# Side-chain replacements in a nanobody against a bacterial rhamnosidase-domain protein

The target was a bacterial alpha-L-rhamnosidase C-terminal domain-containing protein, possibly a single domain of it. Its site lay mostly on β-strands, where hydrophobic side chains were bordered by polar and charged ones.

Target sequence: MVRRSHTYVLALNELWSGEFESEPYEVSWAGEALIFVRTLWSEGLETAQARVQISPDGVHWCDEGSIVELVPAPGMTFQRVDRFGGWLRLAGTLPAGASVKAIAYVVAKE

Starting nanobody: EVQLVESGGGVVQPGGSLRLSCVASRIIDRLEVAAWYRQTPGNQRDWLATIISEEVKLYADSVKGRFTVSRDNAKNTVYLQMNSLRPEDTALYYCRDFWRGYWGQGTLVTVSS

Modelled complex:
């Protein structure tokens, strides 16, 4: 039996600066996920982190504890997460003067 | 036991083409999210391409337009089609499975006149 998977776009060519958050997705059906962040363009960035967040209702959020590193362009980073429930998103705060244009995906699997 | 097996490497002239295969063993349910890397002696593995789905494929700038990643679910195989090969493409090519984190043993590509 093949376990189902689905890919969600957390960010599509989004410019991140200051405080940022991705699109959230309801993934209570899934047991594990991969999160990819590709840095297409960056300015003033050495390193930063996108935090993986979870939510029971899509409105109130907690840090799950995992992070996806954000690296200067060109770059791509990823993280595996499991034992989450409800909703997933990325959130973070970039240093003053830093910005990133990002593409991000979450691949959720049953 | 070996979980991923790369094949299709060999010696080719500049401008030539090769297709690499990465076959997952039966202990991997399905090779879904996979990537290709390459490595020269003394250097880190360089990322080349990732297939997330048939609609979402990512490429490093150095190979974009020359390399194409694809998947055949029936054969549990991921391919790397390499066109317009250059001497600097000479390396050991590795396949990676993201869900379980396995790597293959590598297949050697040599591009020389």
């Amino acid at each position: 039996m093949v376990r189902r998977s689905h890919t969600y776009v957390l960010a599509l060519n989004e410019l991140w600066s200051g405080e940022f958050e991705s699109e959230p997705y309801e993934v209570s059906w899934a047991g594990e996920a991969l999160i990819f962040v590709r840095t297409l363009w960056s300015e003033g960035l050495e390193t930063a982190q996108a935090r993986v967040q979870i939510s029971p209702d899509g409105v109130h959020w907690c840090d799950e504890g995992s992070i996806v590193e954000l690296v200067p362009a060109p770059g791509m980073t990823f993280q595996r997460v499991d034992r989450f429930g409800g909703w997933l998103r990325l959130a973070g705060t970039l240093p003053a003067g830093a910005s990133v244009k990002a593409i991000a995906y979450v691949v959720a699997k049953e | 036991e070996v979980q991923l097996v790369e094949s299709g490497g060999g010696v080719v002239q500049p401008g030539g083409s090769l297709r690499l295969s990465c076959v997952a063993s039966r202990i991997i349910d399905r090779l879904e999210v996979a990537a290709w890397y390459r490595q020269t002696p003394g250097n880190q593995r360089d990322w080349l391409a990732t297939i997330i789905s048939e609609e979402v494929k990512l490429y490093a700038d150095s190979v974009k337009g020359r390399f194409t990643v694809s998947r055949d679910n029936a054969k549990n195989t991921v391919y790397l089609q390499m066109n317009s090969l250059r001497p600097e493409d000479t390396a050991l090519y590795y396949c990676r499975d993201f869900w379980r984190g396995y790597w293959g043993q590598g297949t050697l590509v040599t591009v020389s006149s």

Residues were numbered sequentially along each chain, without an antibody numbering scheme. All structures and binding effects here, however plausible, were computed predictions and not measurements. Each variant was built on the current lead, initially the starting nanobody, and its replacements were carried forward only if it became the new lead.

## CDR1 and CDR3 around target Lys109

The Glu32→Ala variant was predicted to leave the binder far less able to bind the target. Binder Glu32, in CDR1, had formed a salt bridge with target Lys109, and the variant could not be placed reliably. Alanine probably lacked the reach and polarity that this edge of the site required.

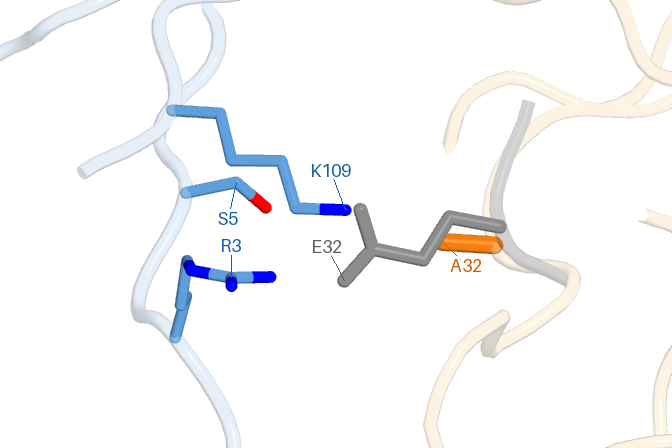
Glu32→Ala overlaid on the lead's pose near target Arg3, Ser5 and Lys109, with the old side chain gray, the new one orange and target residues blue. Dashes in these pictures mark polar contacts in a single prediction; some don't hold up in repeat predictions, and the text doesn't count them.

For Tyr59→Glu + Trp99→Val + Arg100→Met, the computed strength of binding shrank. In CDR2, Tyr59 had made a backbone hydrogen bond to target Arg38. In CDR3, Trp99 had covered target Glu32, Ala33, Leu34, Val107 and Lys109, while Arg100 paired with target Glu32. No dependable pose emerged. Valine could hardly fill the space of an indole ring, although the three effects could not be separated.

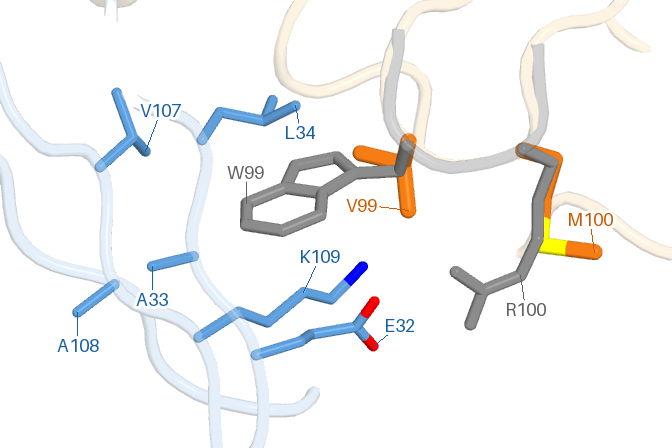
Trp99→Val and Arg100→Met overlaid on the lead's pose, with target Glu32, Ala33, Leu34, Val107 and Lys109.

The binder with Val33→Asn + Trp99→Phe was expected to bind far less avidly than the current lead. Val33 in CDR1 had rested on target Leu34 and Phe36, and the variant's position was uncertain. A polar amide on that greasy patch, a smaller ring at 99, or both could have been responsible.

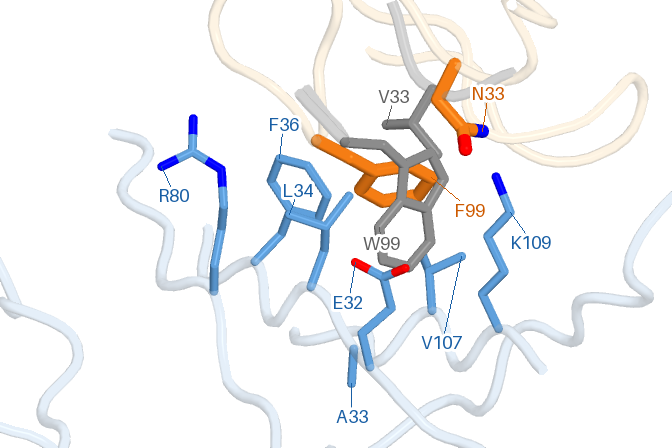
Val33→Asn and Trp99→Phe overlaid on the lead's pose, with target Leu34, Phe36, Val107 and Lys109.

## CDR2 at target Phe36 and Tyr105, and the flanking loops

The predicted interaction between the target and the Ile52→Val variant suffered. Ile52 in CDR2 had packed against target Phe36 and Tyr105, whereas the variant had no well-defined binding mode. Valine is one carbon smaller and may have fallen short of those rings.

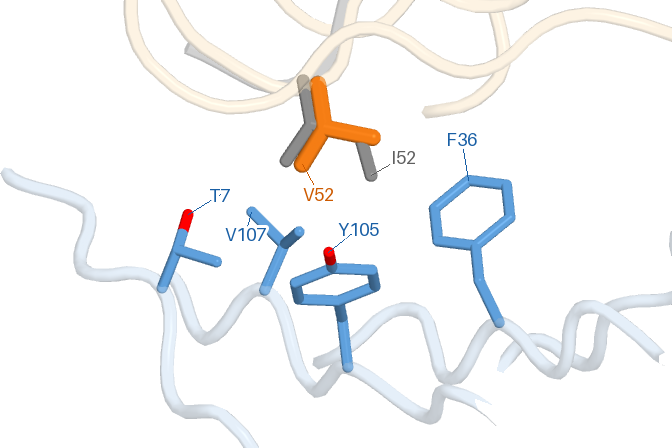
Ile52→Val beside target Thr7, Phe36, Tyr105 and Val107.

The computed verdict on Arg30→Lys + Glu32→Tyr was strongly detrimental. Arg30 in CDR1 had only grazed target Val2, and lysine preserved its charge. The complex could not be modelled with confidence, but suspicion fell on position 32, which had again given up the carboxylate facing target Lys109.

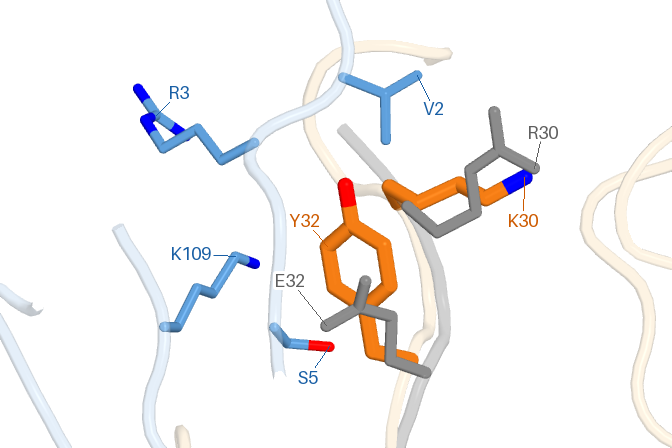
Arg30→Lys and Glu32→Tyr overlaid on the lead's pose, with target Val2, Arg3, Ser5 and Lys109.

Ile52→Pro + Leu58→Ile + Gly101→Asn was predicted to leave the binder less able to bind. Besides the packing at 52, the lead had Leu58 of CDR2 against target Met76 and Gly101 of CDR3 brushing target Arg80. No trustworthy pose was found. Proline may have distorted CDR2, though the other replacements could also have contributed.

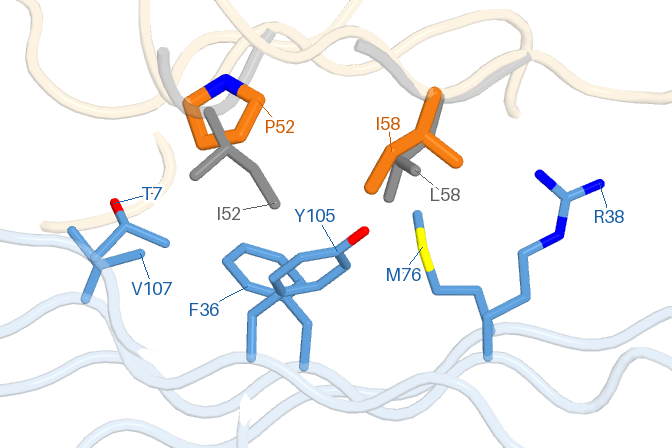
Ile52→Pro and Leu58→Ile overlaid on the lead's pose, with target Phe36, Arg38, Met76 and Tyr105.

## CDR3 near target Glu32 and Phe78

For the Arg100→Ile variant, the modelled strength of binding fell. Arg100 had been in mixed surroundings, salt-bridged to target Glu32 but close to the like charge of target Arg3. The variant's placement was unresolved, and a branched hydrocarbon perhaps fitted poorly among these charges.

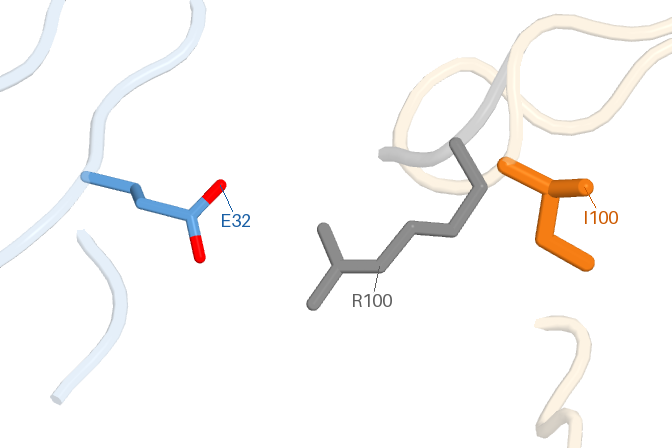
Arg100→Ile beside target Glu32.

The binder with Phe98→Glu was expected to bind less avidly than the current lead. Phe98 had lain against target Leu34, Phe36 and Phe78, with a backbone hydrogen bond to Arg80. The variant yielded no reliable complex, plausibly because a carboxylate is costly to bury among nonpolar side chains.

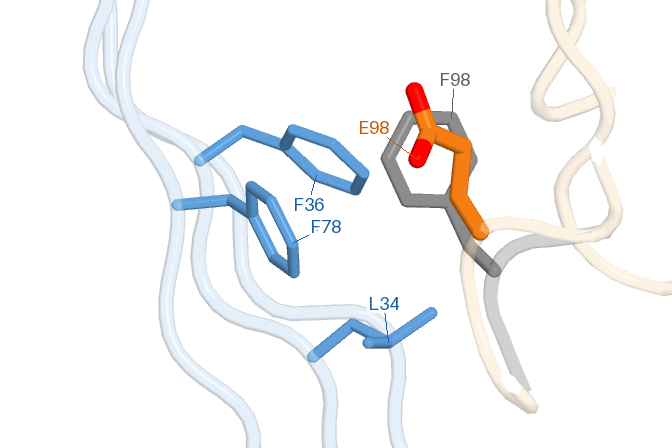
Phe98→Glu overlaid on the lead's pose, with target Leu34, Phe36 and Phe78.

## CDR2 along target Thr7, and CDR3 position 100

The predicted interaction with the Ile52→Leu + Val56→Phe variant benefited greatly, and it became the current lead. Leu52 kept the contacts with target Phe36 and Tyr105 and added Val107. Where Val56 had met only target Tyr105, Phe56 also reached Thr7 and Val9. Binder Val33 gained target Val107 and binder Leu58 gained target Tyr105, although Phe98 lost its backbone bond to target Arg80. Broader nonpolar coverage probably explained the gain, which belonged to the pair jointly.

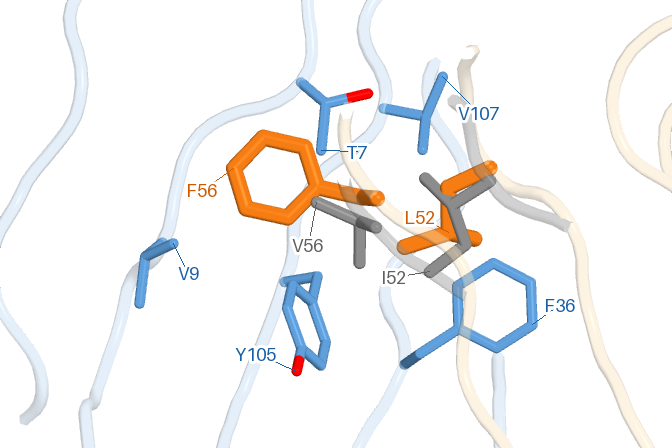
Ile52→Leu and Val56→Phe against target Thr7, Val9, Phe36, Tyr105 and Val107.

The computed verdict on Ser53→Thr + Tyr59→Trp was heavily detrimental. Ser53 in CDR2 had made only glancing contact with target Thr7, and Tyr59 had bonded to target Arg38 through the backbone. The variant could not be positioned with any certainty, and the old contacts did not explain so large a loss.

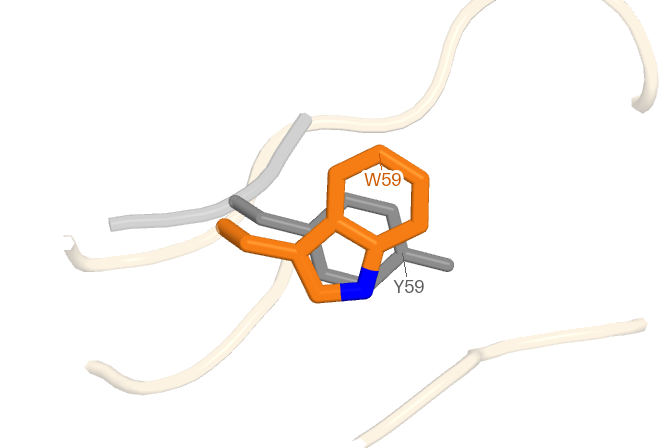
Tyr59→Trp, with no target residue close enough to be drawn.

Glu32→Pro + Ser53→Ile was predicted to leave the binder much less able to bind. In the current lead, binder Glu32 hydrogen-bonded to target Ser5 as well as pairing with Lys109. No credible pose remained. Proline could supply neither interaction and isoleucine removed a hydroxyl near target Thr7, so either may have hurt.

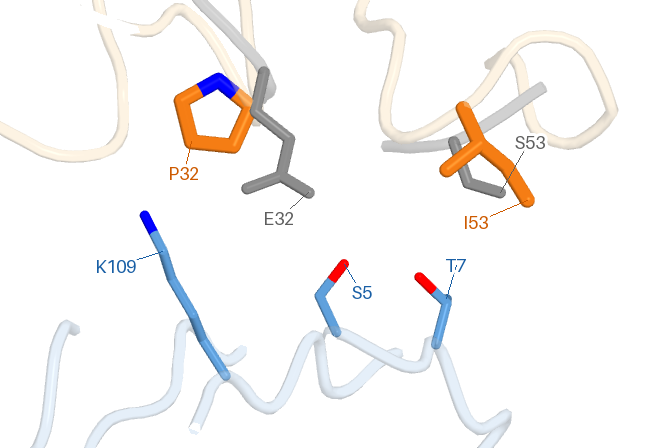
Glu32→Pro and Ser53→Ile overlaid on the lead's pose, with target Ser5, Thr7 and Lys109.

For Ser53→Thr + Tyr59→Trp + Arg100→Asp, the computed strength of binding dropped sharply. Arg100 no longer had a lasting target contact in the current lead, so no established pairing was at stake there. As with the two CDR2 replacements alone, the pose was uncertain and the contacts offered no explanation.

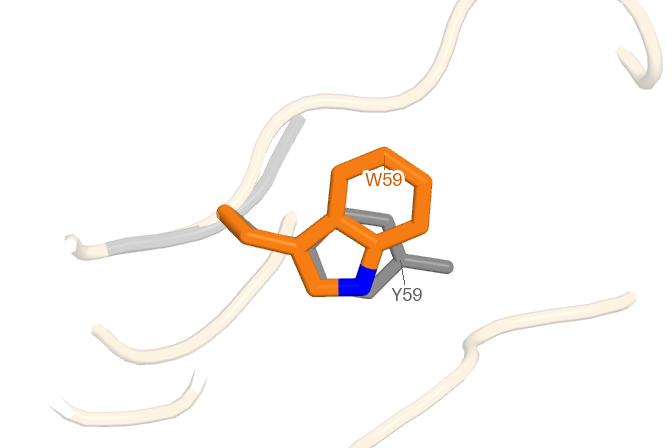
Tyr59→Trp, with no target residue near enough to appear.

The binder with Arg100→Asp alone was expected to bind more avidly, and it became the current lead. Neither arginine nor aspartate held a persistent target contact, but Phe98 regained its backbone hydrogen bond to target Arg80. The benefit was presumably indirect. Unlike isoleucine, aspartate offered a negative charge, which may have suited a site bordered by target Arg3, Arg80 and Lys109.

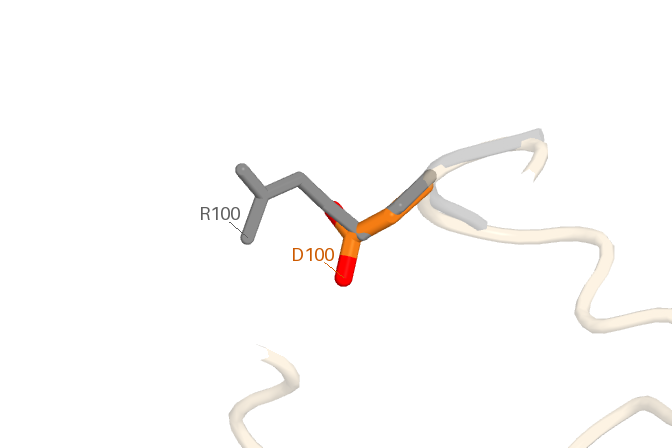
Arg100→Asp, with no target residue within drawing range.

The predicted interaction with the Ser53→Thr + Glu55→Gly + Tyr59→Trp variant benefited, making it the current lead. Thr53 hydrogen-bonded to both the side chain and backbone of target Thr7, which serine had merely skimmed. Binder Glu54 now packed against target His6 and hydrogen-bonded to it and to the Thr7 backbone. Trp59 kept the backbone bond to target Arg38.

Position 55 had no stable target contact before or after, yet Gly55 was all that distinguished this sequence from the much poorer Ser53→Thr + Tyr59→Trp + Arg100→Asp variant. Glycine tolerates backbone angles that other residues resist, and it may have let CDR2 settle against the target strand.

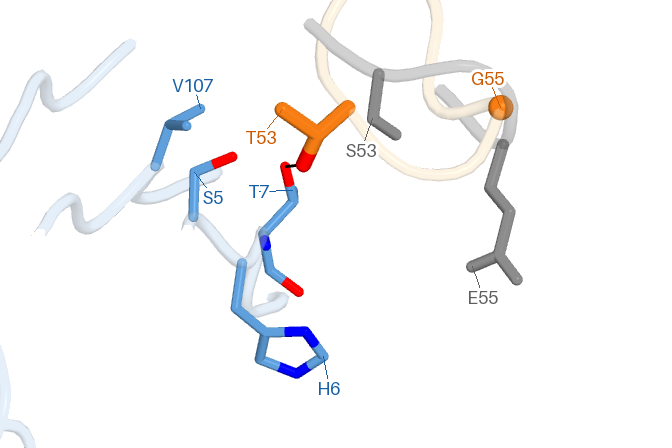
Ser53→Thr and Glu55→Gly near target Ser5, His6, Thr7 and Val107.

## The nonpolar face and its polar rim

The computed verdict on Val33→Ile + Leu58→Trp was strongly detrimental. Val33 had fitted against target Leu34, Phe36 and Val107, and Leu58 against target Arg38, Met76, Ile103 and Tyr105. The variant found no convincing placement. Both replacements added bulk at well-packed positions, so crowding was a reasonable inference.

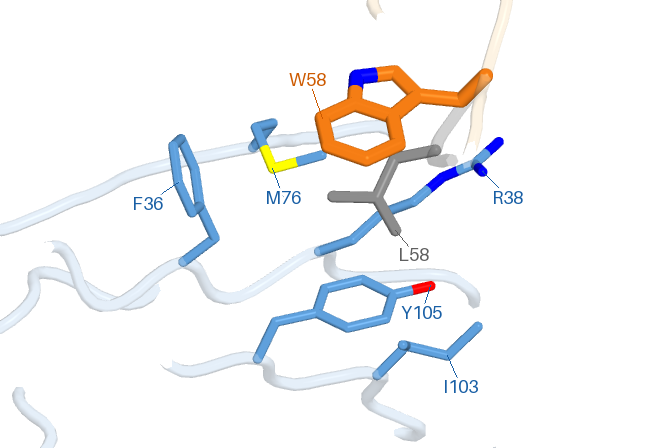
Leu58→Trp among target Phe36, Arg38, Met76, Ile103 and Tyr105.

The Glu32→Ser variant was predicted to leave the binder less able to bind. In this lead, binder Glu32 had retained only its hydrogen bond to target Ser5, and serine, probably too short, made no lasting contact. Elsewhere, binder Leu58 gained packing with target Phe36, but binder Arg96 came close to the like charge of target Arg80.

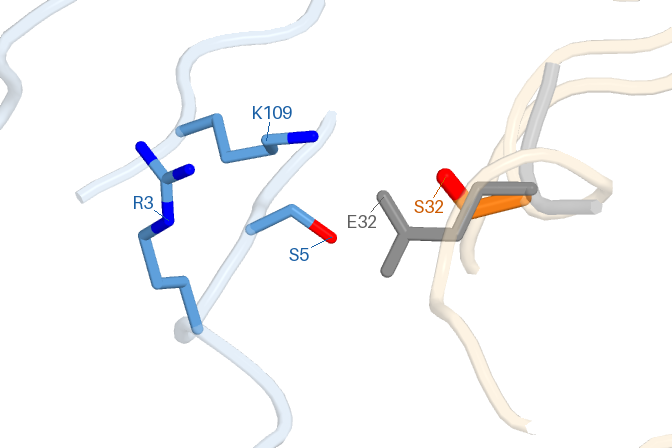
Glu32→Ser near target Arg3, Ser5 and Lys109.

For Arg30→Phe + Leu58→Glu, the modelled strength of binding shrank. Arg30 had by then packed against target Val2, a contact that phenylalanine did not keep. Glu58 retained leucine's neighbours and added a salt bridge to target Arg38 and a hydrogen bond to Tyr105. The cost of burying a charge beside target Met76 and Ile103, or the loss at position 30, may have outweighed these new bonds.

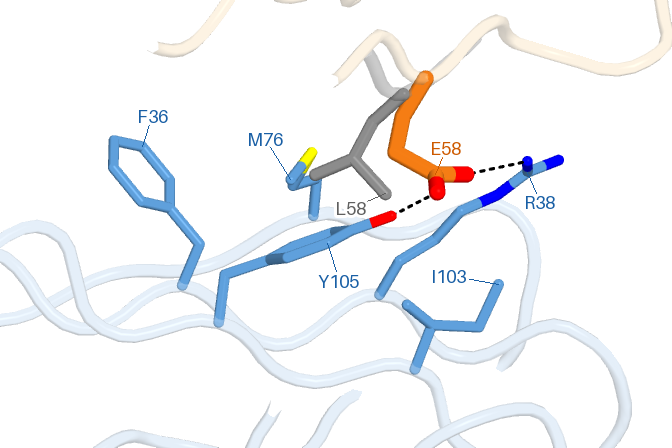
Leu58→Glu among target Phe36, Arg38, Met76, Ile103 and Tyr105.

The binder with Leu52→Lys + Phe56→Asn + Phe98→Tyr was expected to bind far less avidly than the current lead. Leu52 and Phe56 had flanked target Tyr105, while Phe98 covered target Leu34, Phe36, Met76 and Phe78. No reliable complex was obtained. Each replacement brought a charged or polar group to a largely nonpolar contact, a likely cause that could not be assigned to any one of them.

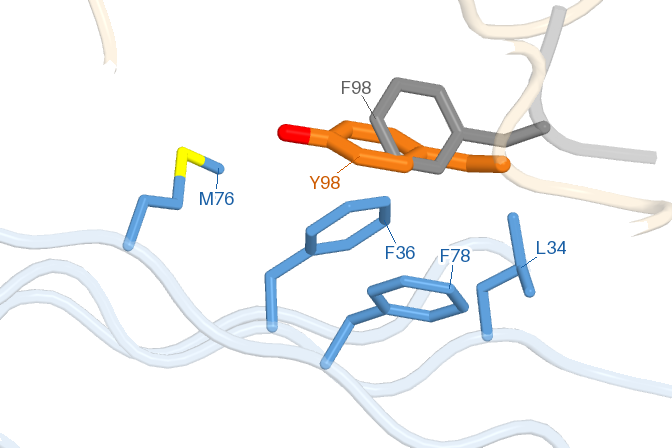
Phe98→Tyr beside target Leu34, Phe36, Met76 and Phe78.

## The interface as a whole

The best design carried Ile52→Leu + Ser53→Thr + Glu55→Gly + Val56→Phe + Tyr59→Trp + Arg100→Asp. It was predicted to bind far better than the starting nanobody, with a confidently modelled interface.

Final nanobody: EVQLVESGGGVVQPGGSLRLSCVASRIIDRLEVAAWYRQTPGNQRDWLATILTEGFKLWADSVKGRFTVSRDNAKNTVYLQMNSLRPEDTALYYCRDFWDGYWGQGTLVTVSS

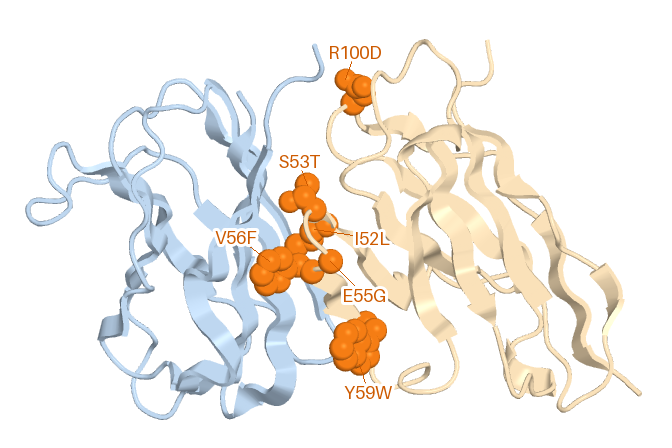
The whole final complex, with the target pale blue, the binder pale orange and side chains that differ from the start as orange spheres.

The predictions favored close-fitting nonpolar side chains over target Leu34, Phe36, Met76, Phe78, Tyr105 and Val107. The binder supplied these through aliphatic Val33, Leu52 and Leu58 and aromatic Phe56, Phe98 and Trp99, supported by framework Trp47. At the rim, the models favored a long acidic side chain at binder position 32, and hydrogen bonds from Thr53 and Glu54 to the target's His6–Thr7 stretch. Thr53 and Trp59 were favored only when accompanied by Gly55. Aspartate was preferred at 100 despite making no steady contact, and framework Asp61 kept its salt bridge with target Arg38.

The predictions argued against replacing binder Glu32, shrinking position 52, or putting a charge at 98 or a branched hydrocarbon at 100. On the weaker evidence of combined replacements, they also discouraged a smaller residue at 99, extra bulk at 33 and 58, and polar groups on the nonpolar face, even where these formed new bonds.